Substitutions in a minibinder against an archaeal DUF3795 protein

The starting design is a 90-residue helical minibinder that rests mainly its second and third helices against the target, a DUF3795 domain-containing protein from Archaea.

Starting design: NRSQREIAEDLRQAIAEERETADPETRRAVNAAAGLYYFAVSAEDSGNAPESFYNGLYAAHFRRVRRLLGNPGVSREFKRRARALLRELN

Target: MERQKFGYCGLNCNDCPVFIATENDDDELRQKTAKEWYKLYAEYLGKNGLKPEDMNCKGCQSESSLFIGCGNCPIRKCCREKKFNTCASCNEYEKCEMLNGFFTVPSHQHAKDNLDRMRRSSYQ

This is the structural model for those sequences.
């Protein structure tokens, strides 16, 4: 049985190696992910930004065990204050500075596709 | 001397003003810089991110602002203001 698990920003947790490693308690995947993300996000993380022990996340919809720094994610805070399940419900979606900046990261484009799909579904 | 966060807040305001008049191509570059401020501040305020993590986000933010200084679509006014603010970091 397949389950969809979207973050507030539209990323699908089921496609995230950090979430998968947490669900499976998979230390080998944590190590692989830390190395890959260190290279992929070096622009954002600095030399000592990520270690295998940082690769824990139960999804930003949960109350605990969030990926490092996500407890105060501005997108998450905004959605929780407005009581939205995702940014797809927000009237400011099209002009939101935070989301538009978030979508410029190449690995985040899928989040926009997911949110756009959710918005189209709400009209049906 | 002002903190990197205080300088980043002034840069955010300058970025917001530049976005209002930028053409579509230039606006994409401006938007990329605009978004990183929020994530740097959020990581710093989280209480559980190591200093190296959020300092890296601030560094990336400032690097993207510096790239705007070389963008011909970005106004001279923005470049003058941003250059002055970036000098405060040193």
């Amino acid at each position: 049985m397949e389950r969809q698990k979207f973050g507030y920003c539209g990323l699908n947790c089921n496609d995230c190696p950090v979430f998968i490693a947490t669900e499976n308690d998979d230390d080998e995947l944590r190590q692989k992910t830390a190395k890959e993300w260190y290279k992929l996000y070096a622009e954002y993380l600095g030399k000592n930004g990520l270690k295998p022990e940082d690769m824990n996340c139960k999804g930003c919809q949960s109350e605990s065990s969030l990926f490092i720094g996500c407890g105060n994610c501005p997108i998450r805070k905004c959605c929780r204050e407005k009581k939205f399940n995702t940014c797809a419900s927000c009237n400011e979606y099209e002009k939101c500075e935070m989301l538009n900046g978030f979508f410029t990261v190449p690995s985040h484009q899928h989040a926009k596709d997911n949110l756009d799909r959710m918005r189209r579904s709400s009209y049906q | 001397n002002r903190s990197q966060r205080e300088i980043a807040e002034d840069l955010r305001q300058a970025i917001a003003e530049e976005r209002e008049t930028a053409d579509p191509e230039t606006r994409r570059a401006v938007n990329a810089a605009a978004g990183l401020y929020y994530f740097a501040v959020s990581a710093e305020d989280s209480g559980n991110a190591p200093e190296s993590f959020y300092n890296g986000l601030y560094a990336a933010h400032f690097r993207r602002v510096r790239r705007l200084l070389g963008n011909p679509g970005v106004s001279r006014e923005f470049k003058r203001r941003a250059r002055a603010l970036l000098r405060e970091l040193n």

All structures and binding effects here are computed predictions, and experiments might show otherwise.

On binder helix 2, Tyr38 and Phe39 cover a largely nonpolar target patch formed by Pro74, Ile75, Met98 and Phe102, while binder Ser42 hydrogen-bonds to the adjoining loop. Helix 3 lies along target Glu43, Tyr44 and Leu45. From helix 1, binder Arg19 forms a salt bridge with target Glu97. This is the first working design, and every substitution is made in the binder.

1. What does Ala34Asn + Tyr38Leu do on helix 2? Result: The variant is predicted to bind worse and is set aside. Binder Ala34 touches target Glu97, while binder Tyr38 hydrogen-bonds to that glutamate and lies against target Pro74 and Met98. Leucine lacks both ring and hydroxyl, a plausible cost, but the variant cannot be placed reliably and the two substitutions are not separated.

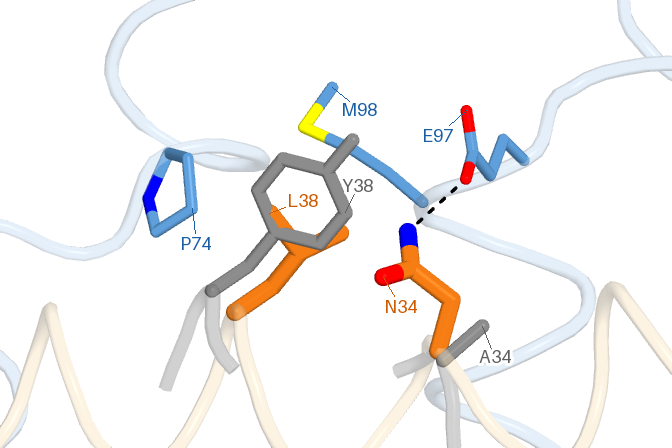
Ala34Asn + Tyr38Leu near target Pro74, Glu97 and Met98, with old side chains gray, new ones orange and target residues blue. These views use one predicted model apiece and draw its polar contacts as dashes; a bond that most other predictions lack is treated as absent in the text.

2. How does Ser42Ile fare, a turn further along? Result: It is predicted to be harmful, so serine stays. Binder Ser42 hydrogen-bonds to the backbone of target Asn72 and Cys73 and sits against Pro74. No dependable model of the new complex emerges, but a branched side chain without a hydroxyl probably suits this close, polar approach poorly.

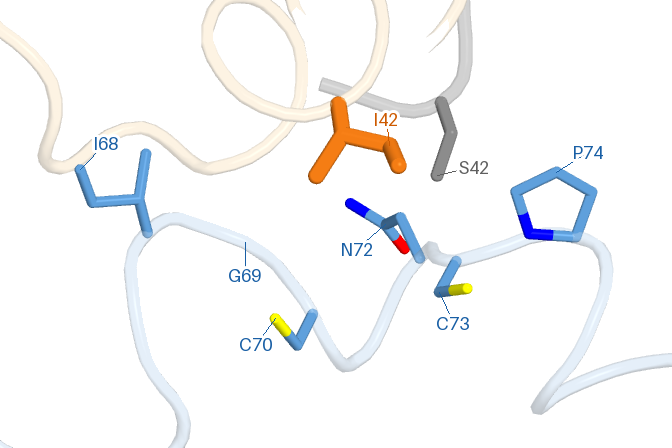
Ser42Ile beside target Gly69, Asn72, Cys73 and Pro74.

3. What follows from Arg64Met on helix 3? Result: This variant ranks worse and is dropped. Binder Arg64 makes a salt bridge with target Glu43 and a hydrogen bond with target Tyr44. Methionine is long but uncharged and has no side-chain hydrogen-bond donor, which may explain the decline, although its placement is uncertain.

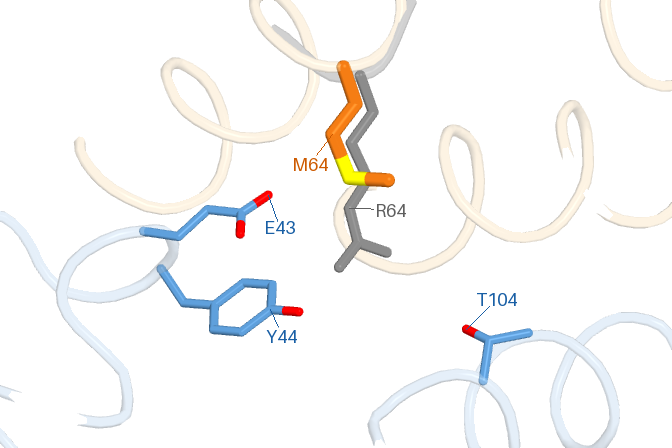
Arg64Met laid onto the earlier design's pose, with target Glu43, Tyr44 and Thr104.

4. What about Asp45His + Ala60Glu, on helices 2 and 3? Result: Predicted binding is worse, and neither is kept. Binder Asp45 only grazes target Asn72, while binder Ala60 rests on target Tyr44. A glutamate might crowd that ring or repel nearby target Glu43, but with no trustworthy structure for the pair, either substitution could be responsible.

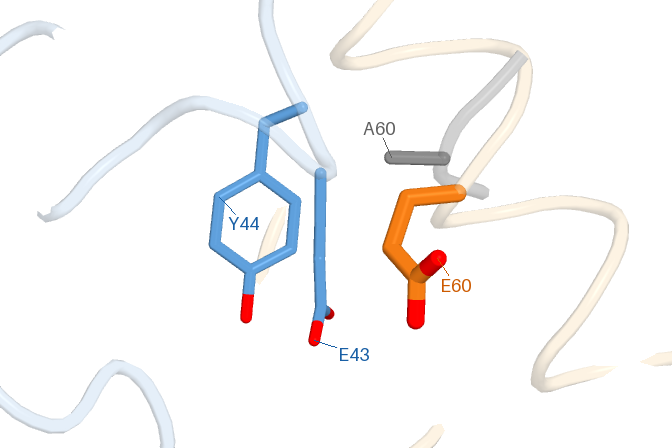
Ala60Glu with target Glu43 and Tyr44.

5. What happens with Tyr38Val alone? Result: The substitution is predicted to be harmful, and tyrosine remains. How this variant docks is unresolved. Valine cannot make tyrosine's hydrogen bond to target Glu97 and is probably too short to span target Pro74 and Met98, a reading that also fits the earlier leucine variant.

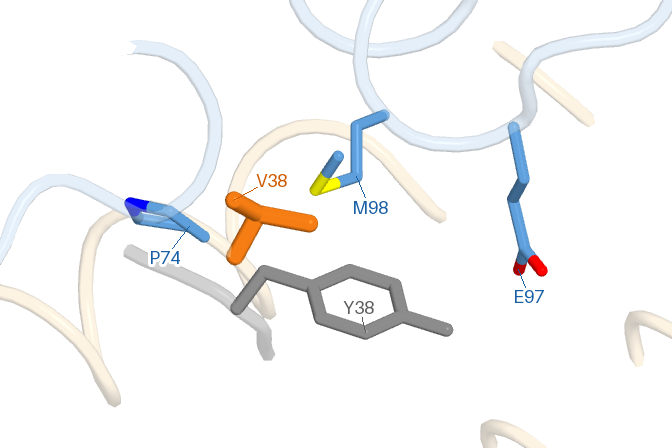
Tyr38Val facing target Pro74, Glu97 and Met98.

6. How does the design respond to Arg63Pro in helix 3? Result: It ranks worse, leaving the working design unchanged. Binder Arg63 lies against target Glu43 and hydrogen-bonds to its backbone. Proline removes that side chain and also tends to disrupt helices. Either effect could matter, and there is no reliable complex to distinguish them.

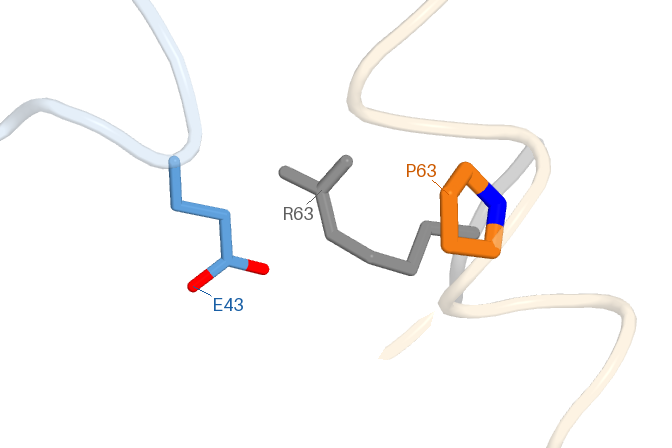
Arg63Pro laid onto the earlier design's pose, beside target Glu43.

7. What does Phe39Trp do in the middle of helix 2? Result: The variant is predicted to bind far better and becomes the working design. Phenylalanine contacts target Pro74, Ile75 and Phe102, whereas tryptophan meets Cys73, Pro74 and Phe102, and the binder shifts. Binder Arg28, Asn31 and Ala43 now reach target Thr104, Asn100 and Asn72, respectively, while binder Leu57 and Arg64 lose their hydrogen bonds with target Tyr44. The larger ring seems to seat more of helix 2 against the target, outweighing those losses.

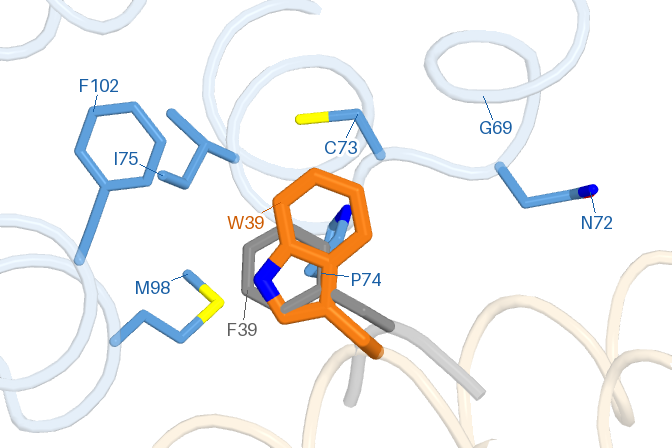
Phe39Trp among target Cys73, Pro74, Ile75, Met98 and Phe102.

8. Where does Phe53Tyr + Arg67Glu, both on helix 3, rank? Result: It ranks better, and both substitutions are carried forward. Binder Phe53 touches target Tyr44 and Leu45, while the tyrosine touches target Leu45 and Ile68. Binder position 67 has no stable target contact in either design. The repositioned, more polar ring may help, but so may the charge reversal, and neither can be credited alone.

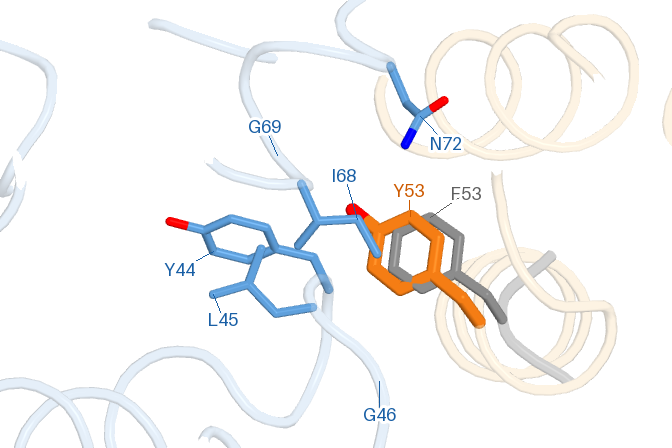
Phe53Tyr near target Tyr44, Leu45 and Ile68.

9. What is the effect of Trp39Met? Result: It is predicted to be very harmful, so tryptophan stays. In the current working design, binder Trp39 contacts target Cys73, Pro74, Ile75, Met98 and Phe102. The methionine variant finds no convincing binding arrangement. Hydrophobicity alone appears insufficient, perhaps because a thin, flexible chain cannot cover the patch as a broad ring does.

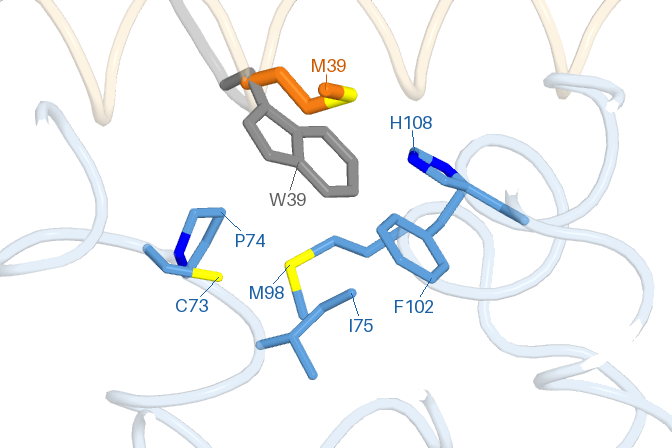
Trp39Met with target Cys73, Pro74, Ile75, Met98 and Phe102.

10. How does Asn31Asp + Trp39Ser compare? Result: This pair ranks far worse and is discarded. Binder position 31 still touches target Asn100, but serine makes no lasting contact with the patch tryptophan covered. The binder moves: its Ser42 gains hydrogen bonds to the backbone of target Gly69 and Cys73, while its Arg19 loses target Glu97 and its Ser46 loses a hydrogen bond to target Asn72. Given the methionine variant, the missing ring is the likelier cause.

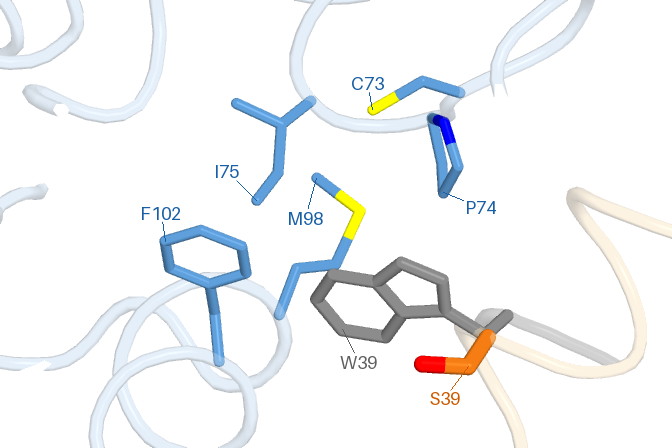
Trp39Ser opposite target Cys73, Pro74, Ile75, Met98 and Phe102.

11. And what of Thr21Arg + Asn31Asp? Result: The pair is predicted to be harmless but brings no gain, and is not kept. Position 21 on binder helix 1 has no regular target partner, and aspartate touches target Asn100 as asparagine does. Binder Tyr53 gains contact with target Tyr44, while binder Arg19 loses its salt bridge to target Glu97. Aspartate thus seems tolerated, which further implicates Trp39Ser in the preceding variant.

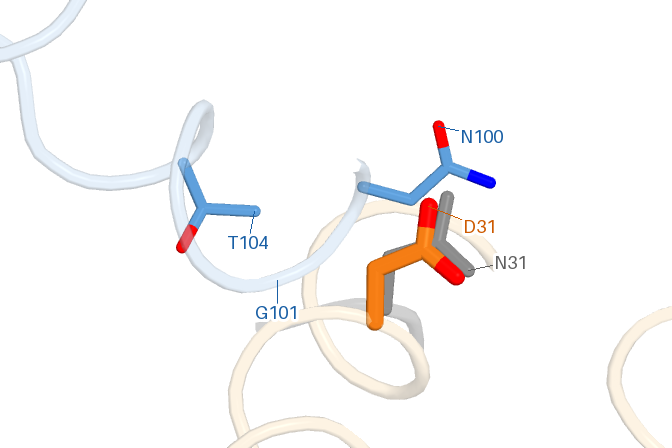
Asn31Asp beside target Asn100, Gly101 and Thr104.

12. What comes of Tyr58Phe on helix 3? Result: The ranking is about the same, and the working design stands. Neither ring consistently meets the target, so the hydroxyl that is removed probably has no role at the interface.

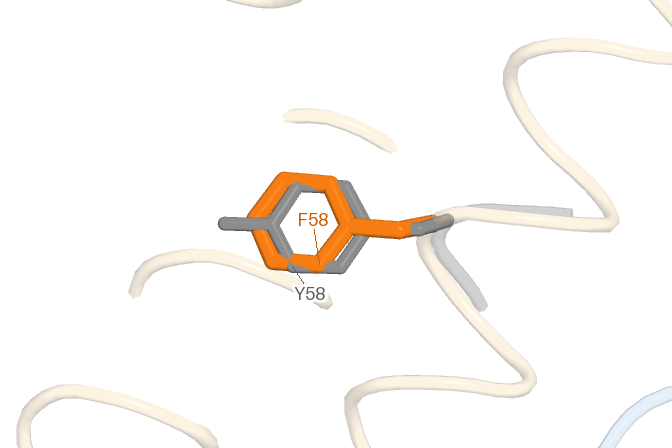
Tyr58Phe, with no target residue close enough to be drawn.

13. How does Tyr53Thr fare on the same helix? Result: It is predicted to be helpful and enters the working design. The ring's contacts with target Leu45 and Ile68 give way to a hydrogen bond with target Asn48, in a loop. Binder Leu36 also gains contact with target Glu43, and binder Trp39 with target Tyr44. A small polar side chain may suit this loop while letting helix 2 settle closer.

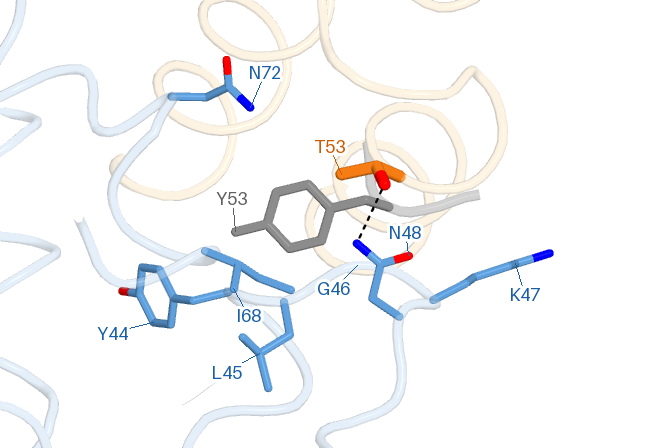
Tyr53Thr near target Tyr44, Leu45, Asn48 and Ile68.

14. What happens with Tyr38Leu + Trp39Leu? Result: Binding is predicted to be far worse, and both aromatics are retained. Binder Tyr38 engages target Pro74, Glu97 and Met98, and binder Trp39 engages target Tyr44, Cys73, Pro74 and Phe102. The double leucine cannot be positioned with confidence. Each substitution's share is unknown, but the single substitutions at these positions also suggest that aliphatic side chains replace these rings poorly.

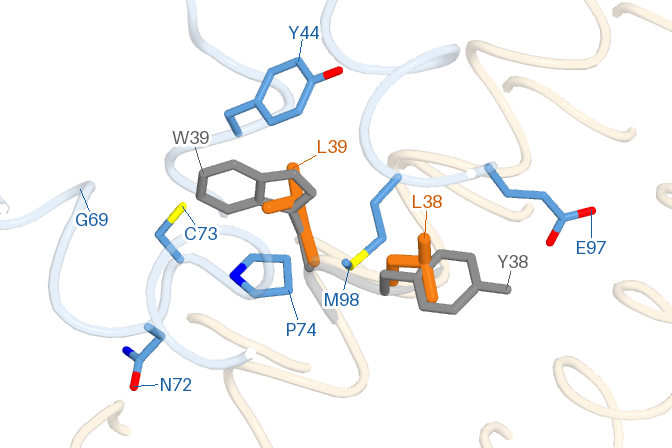
Tyr38Leu + Trp39Leu laid onto the earlier design's pose, with target Tyr44, Cys73, Pro74, Glu97 and Met98.

15. What does Asn31Met do, early in helix 2? Result: The variant ranks worse, so asparagine stays. Methionine keeps the contact with target Asn100 and adds target Thr104. Elsewhere, binder Leu36 loses target Glu43, and binder Thr53 loses its hydrogen bond to target Asn48. The longer side chain may gain locally at the expense of the overall fit.

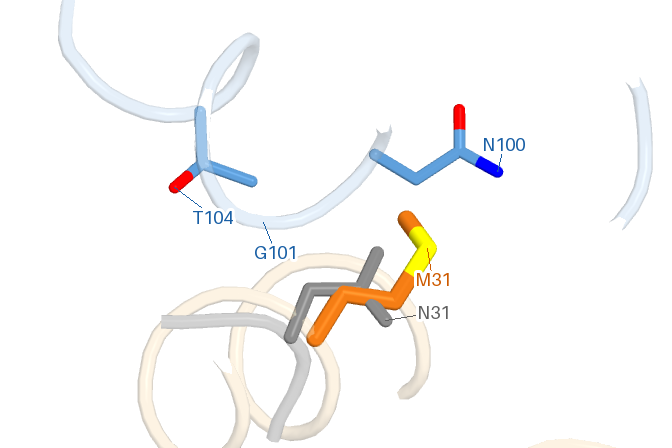
Asn31Met beside target Asn100, Gly101 and Thr104.

16. Where does His61Phe on helix 3 leave the design? Result: Predicted binding is essentially unchanged, and the substitution is not adopted. Neither side chain holds a contact with the target, so the more hydrophobic ring presumably has nothing there to cover.

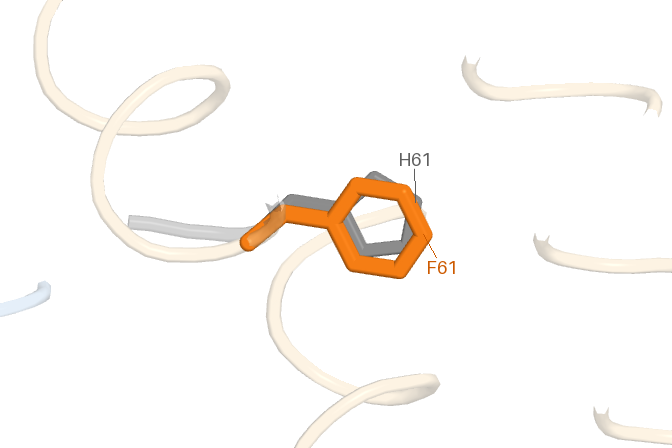
His61Phe, with no target residue near enough to appear.

17. What is the effect of Ala32Leu on helix 2? Result: It is predicted to be harmful, and alanine is kept. Binder Ala32 sits against target Thr104, whereas leucine only brushes target Tyr44, Gly101 and Thr104. A methyl group seems to allow a close fit that the larger side chain cannot reproduce.

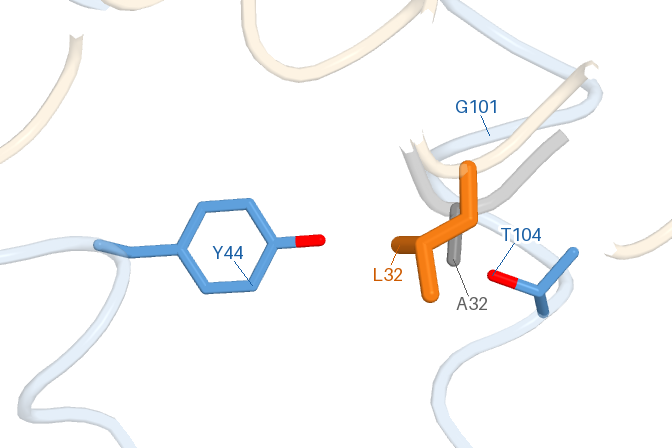
Ala32Leu with target Tyr44, Gly101 and Thr104.

The best design overall is variant 13, which carries Phe39Trp + Phe53Thr + Arg67Glu relative to the start. It is predicted to bind far better than the starting design, and its interface is modelled with confidence.

Final design: NRSQREIAEDLRQAIAEERETADPETRRAVNAAAGLYYWAVSAEDSGNAPESTYNGLYAAHFRRVRELLGNPGVSREFKRRARALLRELN

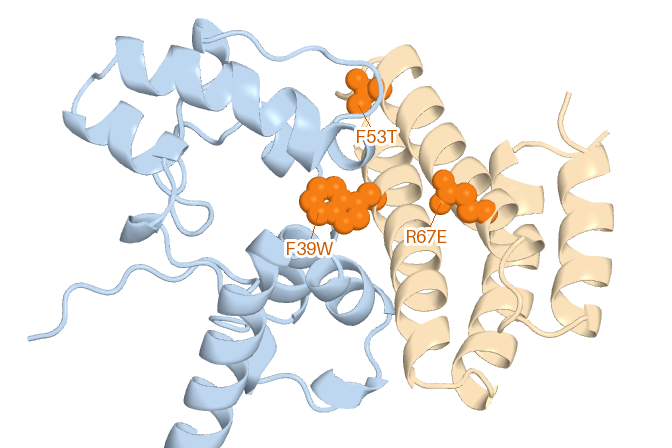
The whole final complex, with the target pale blue, the binder pale orange and side chains that differ from the start as orange spheres.

What, then, does this target want from a binder? The predictions favor two adjacent aromatics on helix 2 around target Pro74: tryptophan at binder position 39, reaching target Phe102, and tyrosine at binder position 38, hydrogen-bonding to target Glu97. Around them they favor polar partners, with binder Ser42 meeting the backbone of target Asn72, binder Thr53 meeting target Asn48, and binder Arg64 pairing with target Glu43. Near target Asn100 and Thr104 they prefer compact residues: asparagine, or apparently aspartate, at binder position 31 and alanine at 32.

They disfavor replacing either central aromatic with a nonaromatic side chain, adding hydrophobic bulk at binder positions 31, 32 or 42, removing the charge at 64, and placing proline at 63. The substitutions tried at binder positions 58 and 61, which lack steady target contacts, make little predicted difference.